Engineer: What is the target?

Analyst: It is an RNA polymerase sigma-70 domain-containing protein from Phyllobacteriaceae, possibly just one domain of it.

Engineer: Here is the target sequence: MEHLNPEFTVAEHWAHLWEWFWELSAARSQGFSGPNPISYSEIADWAELTGNLIRRVEIAIIRKMDAAFLSANAVEQAEAAERAKQKKD

And the starting design, an 85-residue minibinder: MTKEERREQLIREIREITQEKRELSQMILETEERIDAEEREIEETGSAEAAEALAEDVALQEEILEIFREGMVELLRKKNLLAEL

This is the structural model for those sequences.
């Protein structure tokens, strides 16, 4: 029985960080002014509860992706506020 | 453009950006693995070649992360526009 298309061998394995990021992001703590950074304790809890084996280099990338997300979220929040202001009246 | 046409366009654009950022996250991981290996080689051997490769890979990763961040802005914008629709 074939388990994988040859074209899908290792590539899908490497794409998991995107999915893992959004799983962690969905459960992250929230502060008064927006999402808090994803903490090491949240990553540890997630890995334990989901049974995922996350490596040190993958944790480093998750945190870099999180920094990019937080920066982008701040930009979009400002733009959304401007859209809402222009839409009123 | 009708509201339904605009909704379909946003969904399509979100899917395209999502796939692009998924690929970039893989590239970021690949550069991180090279950076880790180069840092170990420098520590163990003092290699000038590894130090030069490290500087190049750090710069490359910073460029990829900036592109990733810009795509994240676009993705979040389109998701919000879709929700506002």
């Amino acid at each position: 029985m074939e388990h994988l298309n040859p074209e899908f061998t290792v590539a899908e394995h490497w794409a998991h960080l995107w999915e893992w990021f959004w799983e962690l992001s969905a459960a992250r703590s929230q502060g008064f002014s927006g999402p808090n950074p994803i903490s090491y304790s949240e990553i540890a809890d997630w890995a334990e509860l989901t049974g995922n084996l996350i490596r040190r280099v993958e944790i480093a990338i998750i945190r870099k992706m999180d920094a990019a997300f937080l920066s982008a979220n701040a930009v979009e929040q400002a733009e959304a506020a401007e859209r809402a202001k222009q839409k009123k009246d | 453009m009708t509201k339904e046409e605009r909704r379909e366009q946003l969904i399509r654009e979100i899917r395209e950006i999502t796939q692009e950022k998924r690929e970039l996250s893989q590239m970021i991981l690949e550069t991180e693995e090279r950076i880790d290996a180069e840092e170990r080689e420098i520590e163990e051997t003092g290699s000038a070649e590894a130090a030069e490769a490290l500087a190049e890979d750090v710069a490359l990763q910073e460029e990829i992360l900036e592109i990733f961040r810009e795509g994240m802005v676009e993705l979040l914008r389109k998701k919000n526009l879709l929700a506002e629709l």

Where do they meet?

Analyst: Two binder helices lie against a mostly helical site. The first covers target W14, L17, W18, I61 and M65, with salt bridges around the edge. The second also meets target W18, then runs along the target from K64 to R83. All structures and outcomes here are computed, and none is measured.

Engineer: The first candidate swaps two binder residues, R69M+N80K. What happens?

Analyst: The modelled interface deteriorates sharply, and the binder sits differently. Position 69 moves from target A68 and S71 to K64 and M65. Binder N80 hydrogen-bonds to target E76, whereas the lysine finds no lasting partner despite its complementary charge. Neither swap can be blamed separately.

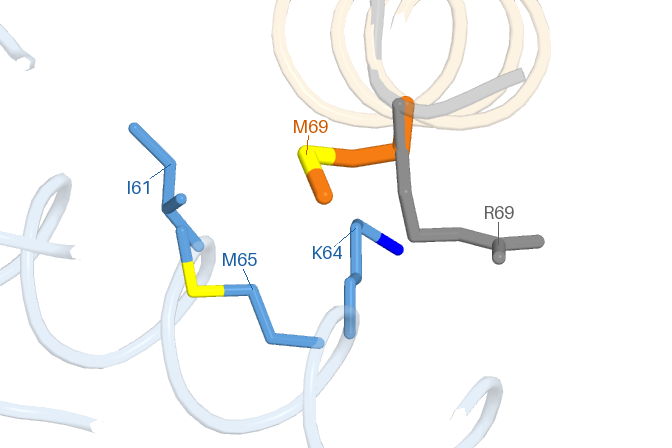
R69M near target I61, K64 and M65, with the old binder overlaid on the new pose, the old side chain gray, the new one orange and target residues blue. Only one of the repeated predictions is pictured each time, with dashes for its possible hydrogen bonds; the text counts only contacts that most of the models share.

Engineer: What about E30I, in the binder's first helix?

Analyst: It is predicted to be harmless but brings no gain. Neither side chain keeps contact with the target, which probably explains the indifference. The starting design remains the running best.

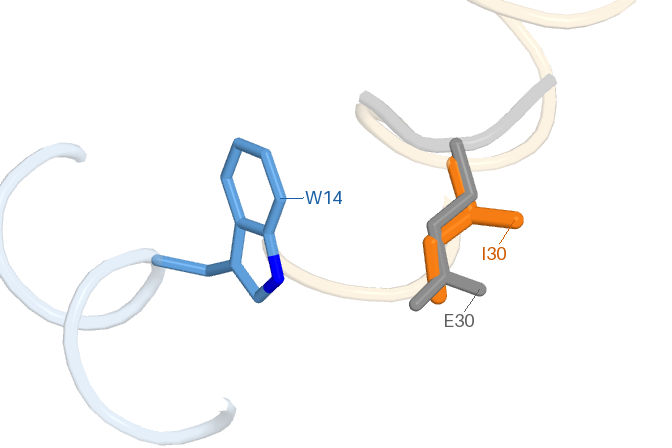
E30I, shown with target W14.

Engineer: And E33S+L81F?

Analyst: The modelled interaction gets weaker. The short, neutral serine loses binder E33's salt bridge to target R55, while phenylalanine touches target R83 just as leucine does. Binder Q61 also loses its hydrogen bond to target K64. The missing charge pair is a plausible cause, though the swaps come together.

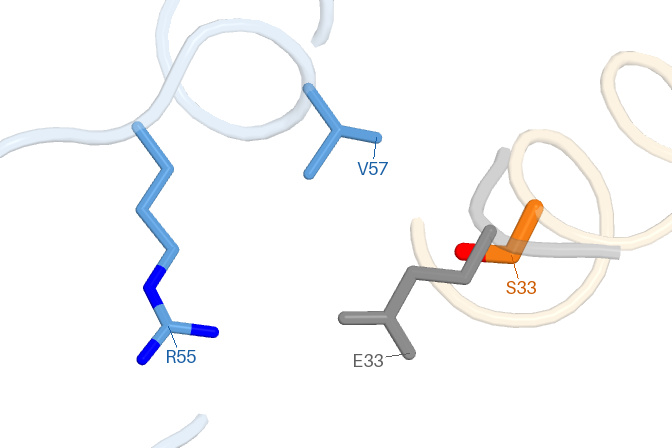
E33S, shown with target R55 and V57.

Engineer: How does K21M fare?

Analyst: It is far less likely to bind, by the model. Binder K21 rests against target W18, and methionine might seem a good match for that ring, but no reliable pose emerges. There are no trustworthy new contacts to explain why.

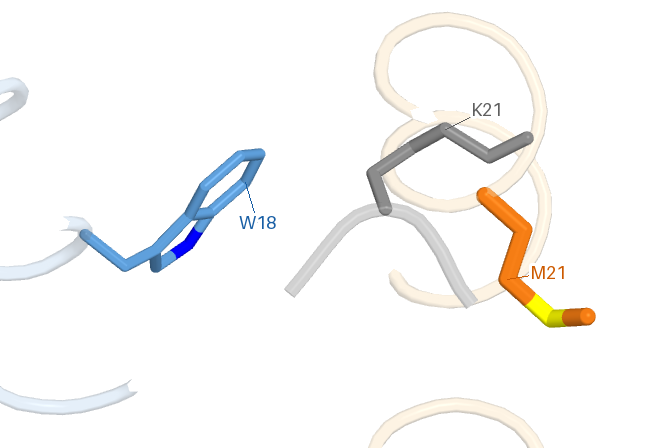
K21M, shown with target W18.

Engineer: Next comes E32Q+V73Y, a swap in each helix.

Analyst: The modelled interface improves, making this the running best. Like valine, binder Y73 touches target A72 and V75, but it also reaches E76 and E79, hydrogen-bonding to the latter. Binder Q32 stays against target V57 and I61 while giving up the salt bridge to K64.

The Q61 hydrogen bond goes too, as do binder R69's contact with target S71 and binder R77's salt bridge to target E79. The tyrosine's added reach may outweigh these losses, or a neutral residue at 32 may suit its nonpolar neighbours. Both swaps carry forward.

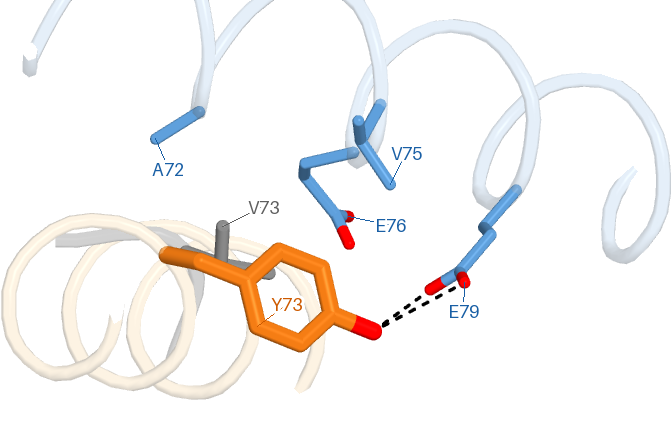
V73Y, shown with target A72, V75, E76 and E79.

Engineer: On that background, what does S25Y do?

Analyst: It is predicted to be very damaging. Binder S25 touches target M65. Tyrosine adds target W14 and L17, including a hydrogen bond to the W14 backbone, but binder Q26, L29 and E33 lose their contacts with target W14, V57 and R55, respectively. The bulky ring seems to gain its contacts at its neighbours' expense.

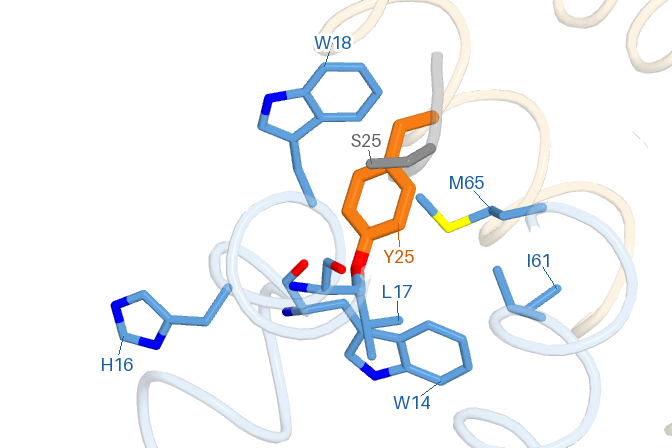
S25Y, shown with target W14, H16, L17, W18, I61 and M65.

Engineer: What of L75A, in the second helix?

Analyst: The modelled interaction gets much weaker. Binder L75 lies against target W18, and alanine no longer reaches it. That large nonpolar ring probably needs the cover leucine provides.

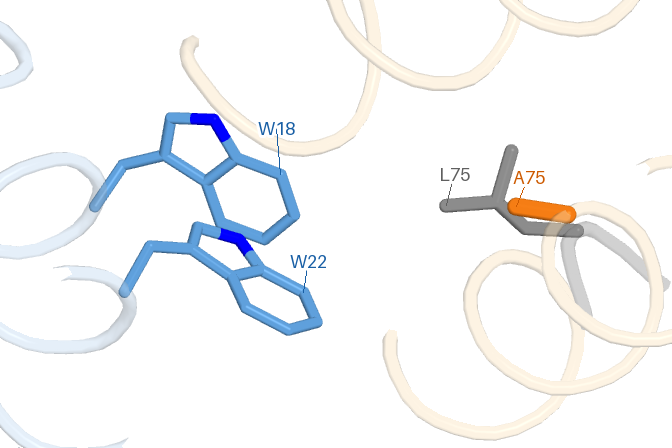
L75A, shown with target W18 and W22.

Engineer: And S25K?

Analyst: By the model, this candidate is much less likely to bind. Serine's fit against target M65 gives way to a complex with no dependable pose. Together with the tyrosine result, this suggests little room at binder position 25, and burying a charge could add to the cost.

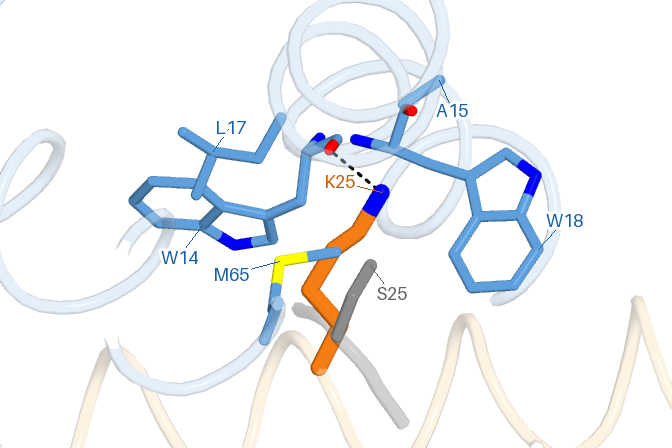
S25K, shown with target W14, A15, L17, W18 and M65.

Engineer: Does R22K change anything?

Analyst: It is predicted to be tolerated, without displacing the running best. Lysine keeps the arginine's contact with target W18 but drops its salt bridge to E19, so that bridge appears to contribute little.

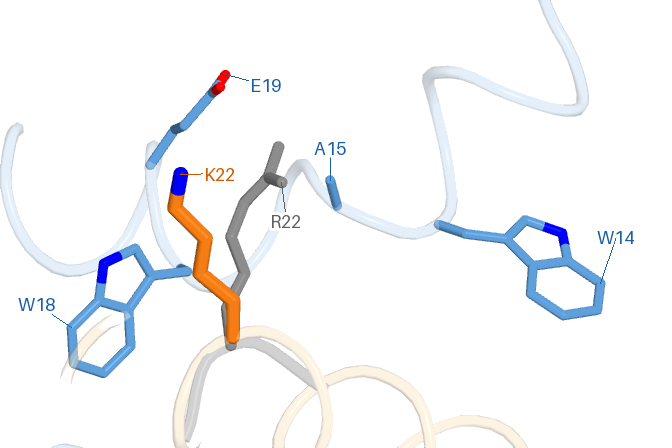
R22K, shown with target W14, A15, W18 and E19.

Engineer: How about L29I+L76V?

Analyst: The modelled interface deteriorates greatly. Binder I29 keeps target L17 and V57 and adds W14, E58 and I61, while binder V76 loses target N73. Elsewhere, binder S25 leaves target M65, binder M72 shifts from target A72 to A68, and binder Y73 lies less closely against target E79. Binder E84 also approaches the like-charged target E76. Both new side chains branch near the backbone, which may disturb the helices' fit, but their effects cannot be separated.

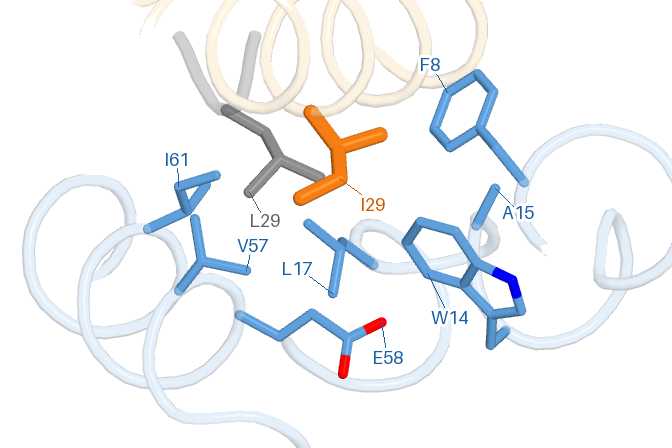
L29I, shown with target F8, W14, A15, L17, V57, E58 and I61.

Engineer: What does Y73H do?

Analyst: The modelled interaction is about as strong as before. Histidine lies less against target E79 but still hydrogen-bonds to it and touches A72, V75 and E76. Either polar ring seems to serve, and tyrosine stays.

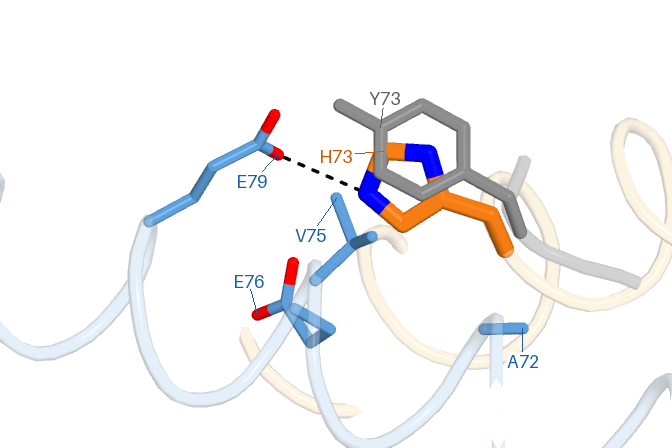
Y73H, shown with target A72, V75, E76 and E79.

Engineer: And L76Q?

Analyst: That swap is predicted to be harmful. Binder L76 nestles among target F69, A72, N73 and E76, whereas glutamine retains only E76. A polar amide is probably a poor partner for the nonpolar F69 and A72.

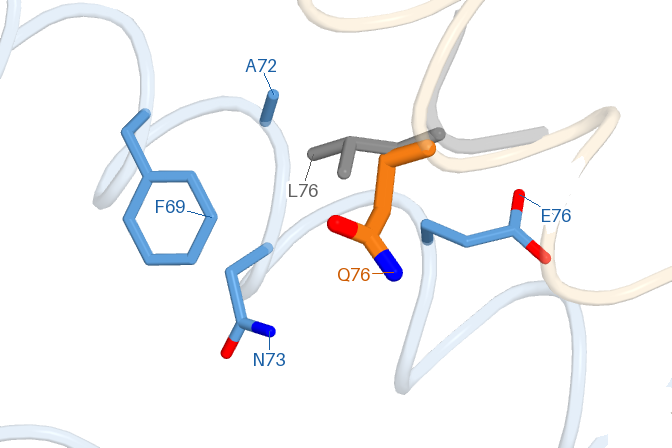
L76Q, shown with target F69, A72, N73 and E76.

Engineer: What happens with K21P?

Analyst: This candidate is more likely to bind, by the model, and becomes the running best. Proline touches target W18 as lysine does, so the contacts do not explain the gain. Proline usually strains a helix, but here its compact ring or its effect on the backbone may suit the tryptophan. Given the methionine result, simply removing the charge seems insufficient.

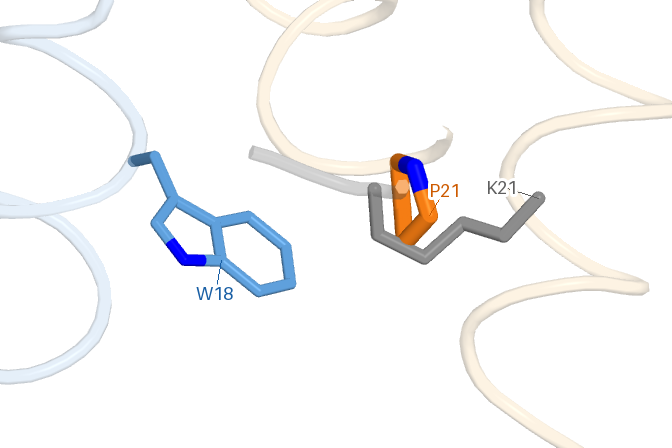
K21P, shown with target W18.

Engineer: With proline in place, how does Y73H fare?

Analyst: Again it is predicted to be harmless. Histidine keeps the hydrogen bond to target E79 and the contacts with A72, V75 and E76. With nothing gained, the running best keeps tyrosine.

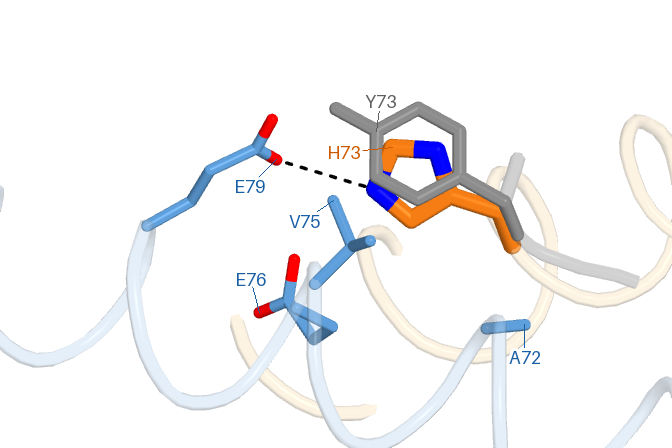
Y73H, shown with target A72, V75, E76 and E79.

Engineer: What about R69M+E84A?

Analyst: The modelled interaction weakens. Methionine touches target A68 as arginine does. Alanine removes binder E84's possible repulsion with target E76, but also its salt bridge to R83, and binder L81 loses that arginine too. This end of the helix may be loosened, although R69M could share the blame.

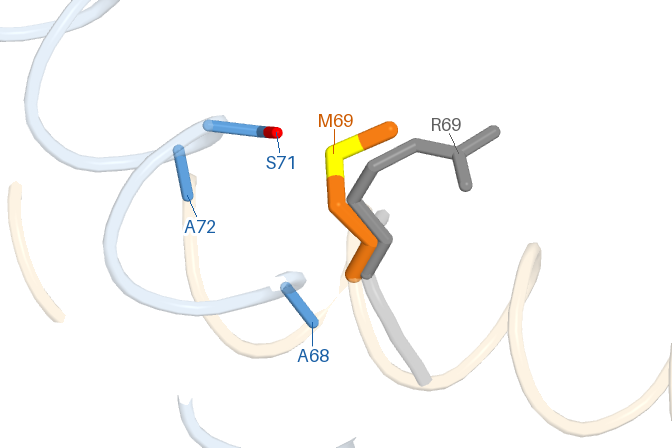
R69M, shown with target A68, S71 and A72.

Engineer: And R22M?

Analyst: The modelled interface holds steady, and arginine stays. Methionine keeps the contacts with target A15 and W18 without the salt bridge to E19. As with lysine, a long side chain beside the tryptophan seems to be enough.

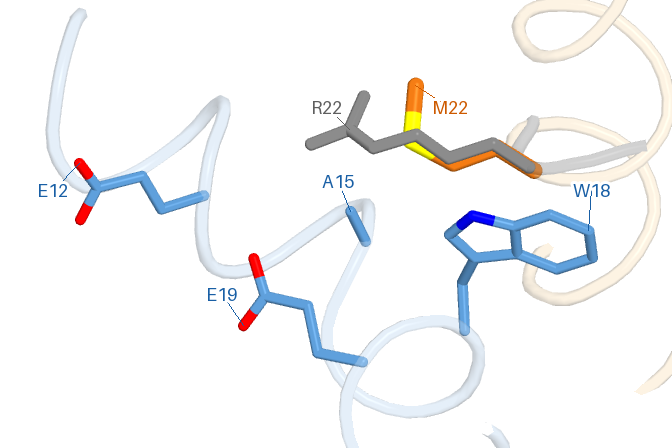
R22M, shown with target E12, A15, W18 and E19.

Engineer: What comes of L65I+R69L?

Analyst: The pair is predicted to be highly damaging. Binder L65 rests on target K64, which isoleucine only grazes. Binder L69 keeps target A68 and adds A72, while binder Y73 loses A72. The new leucine may crowd the tyrosine, or the poorer fit at 65 may be responsible.

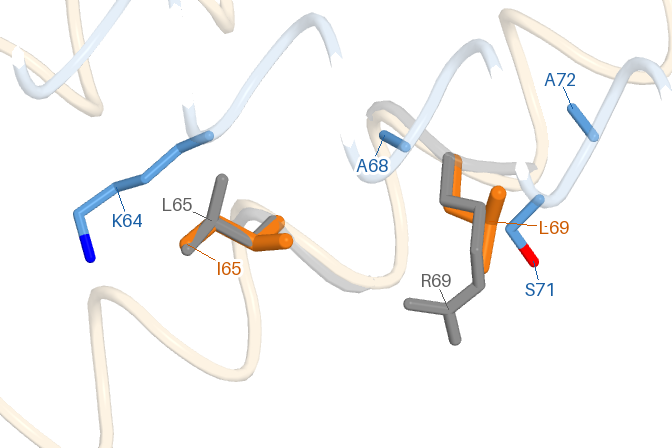
R69L and L65I, shown with target K64, A68, S71 and A72.

Engineer: Which design is best overall?

Analyst: The one carrying K21P+E32Q+V73Y, which has a confidently modelled interface and is more likely to bind than the start, by the model. Its sequence is: MTKEERREQLIREIREITQEPRELSQMILETQERIDAEEREIEETGSAEAAEALAEDVALQEEILEIFREGMYELLRKKNLLAEL

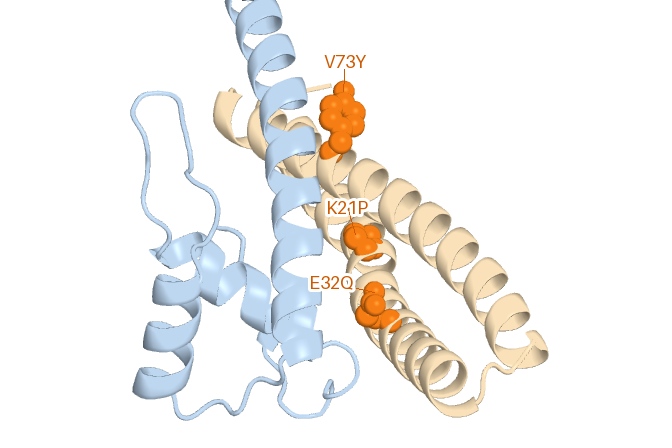
The final complex, with the target pale blue, the binder pale orange and side chains that differ from the start as orange spheres.

Engineer: So what does this target want from a binder?

Analyst: The predictions favor close, largely nonpolar cover of target W18, which binder T18, P21, R22, F68, M72 and L75 surround. They prefer proline at binder position 21, leucine at 75 and a small serine at 25, beside target M65. Leucine suits position 76, against target F69 and A72. Tyrosine or histidine at 73 can hydrogen-bond to target E79, though the gain is seen only alongside glutamine at 32. Position 22 accepts arginine, lysine or methionine, and position 30 accepts glutamate or isoleucine.

They argue against long or bulky residues at 25, methionine at 21, alanine at 75 and glutamine at 76. More tentatively, because the evidence comes from paired swaps, they favor keeping binder L29, L65, R69 and N80, along with the salt bridges from binder E33 and E84 to target R55 and R83. An added contact is worth little in these predictions when it pulls neighbouring residues off the target.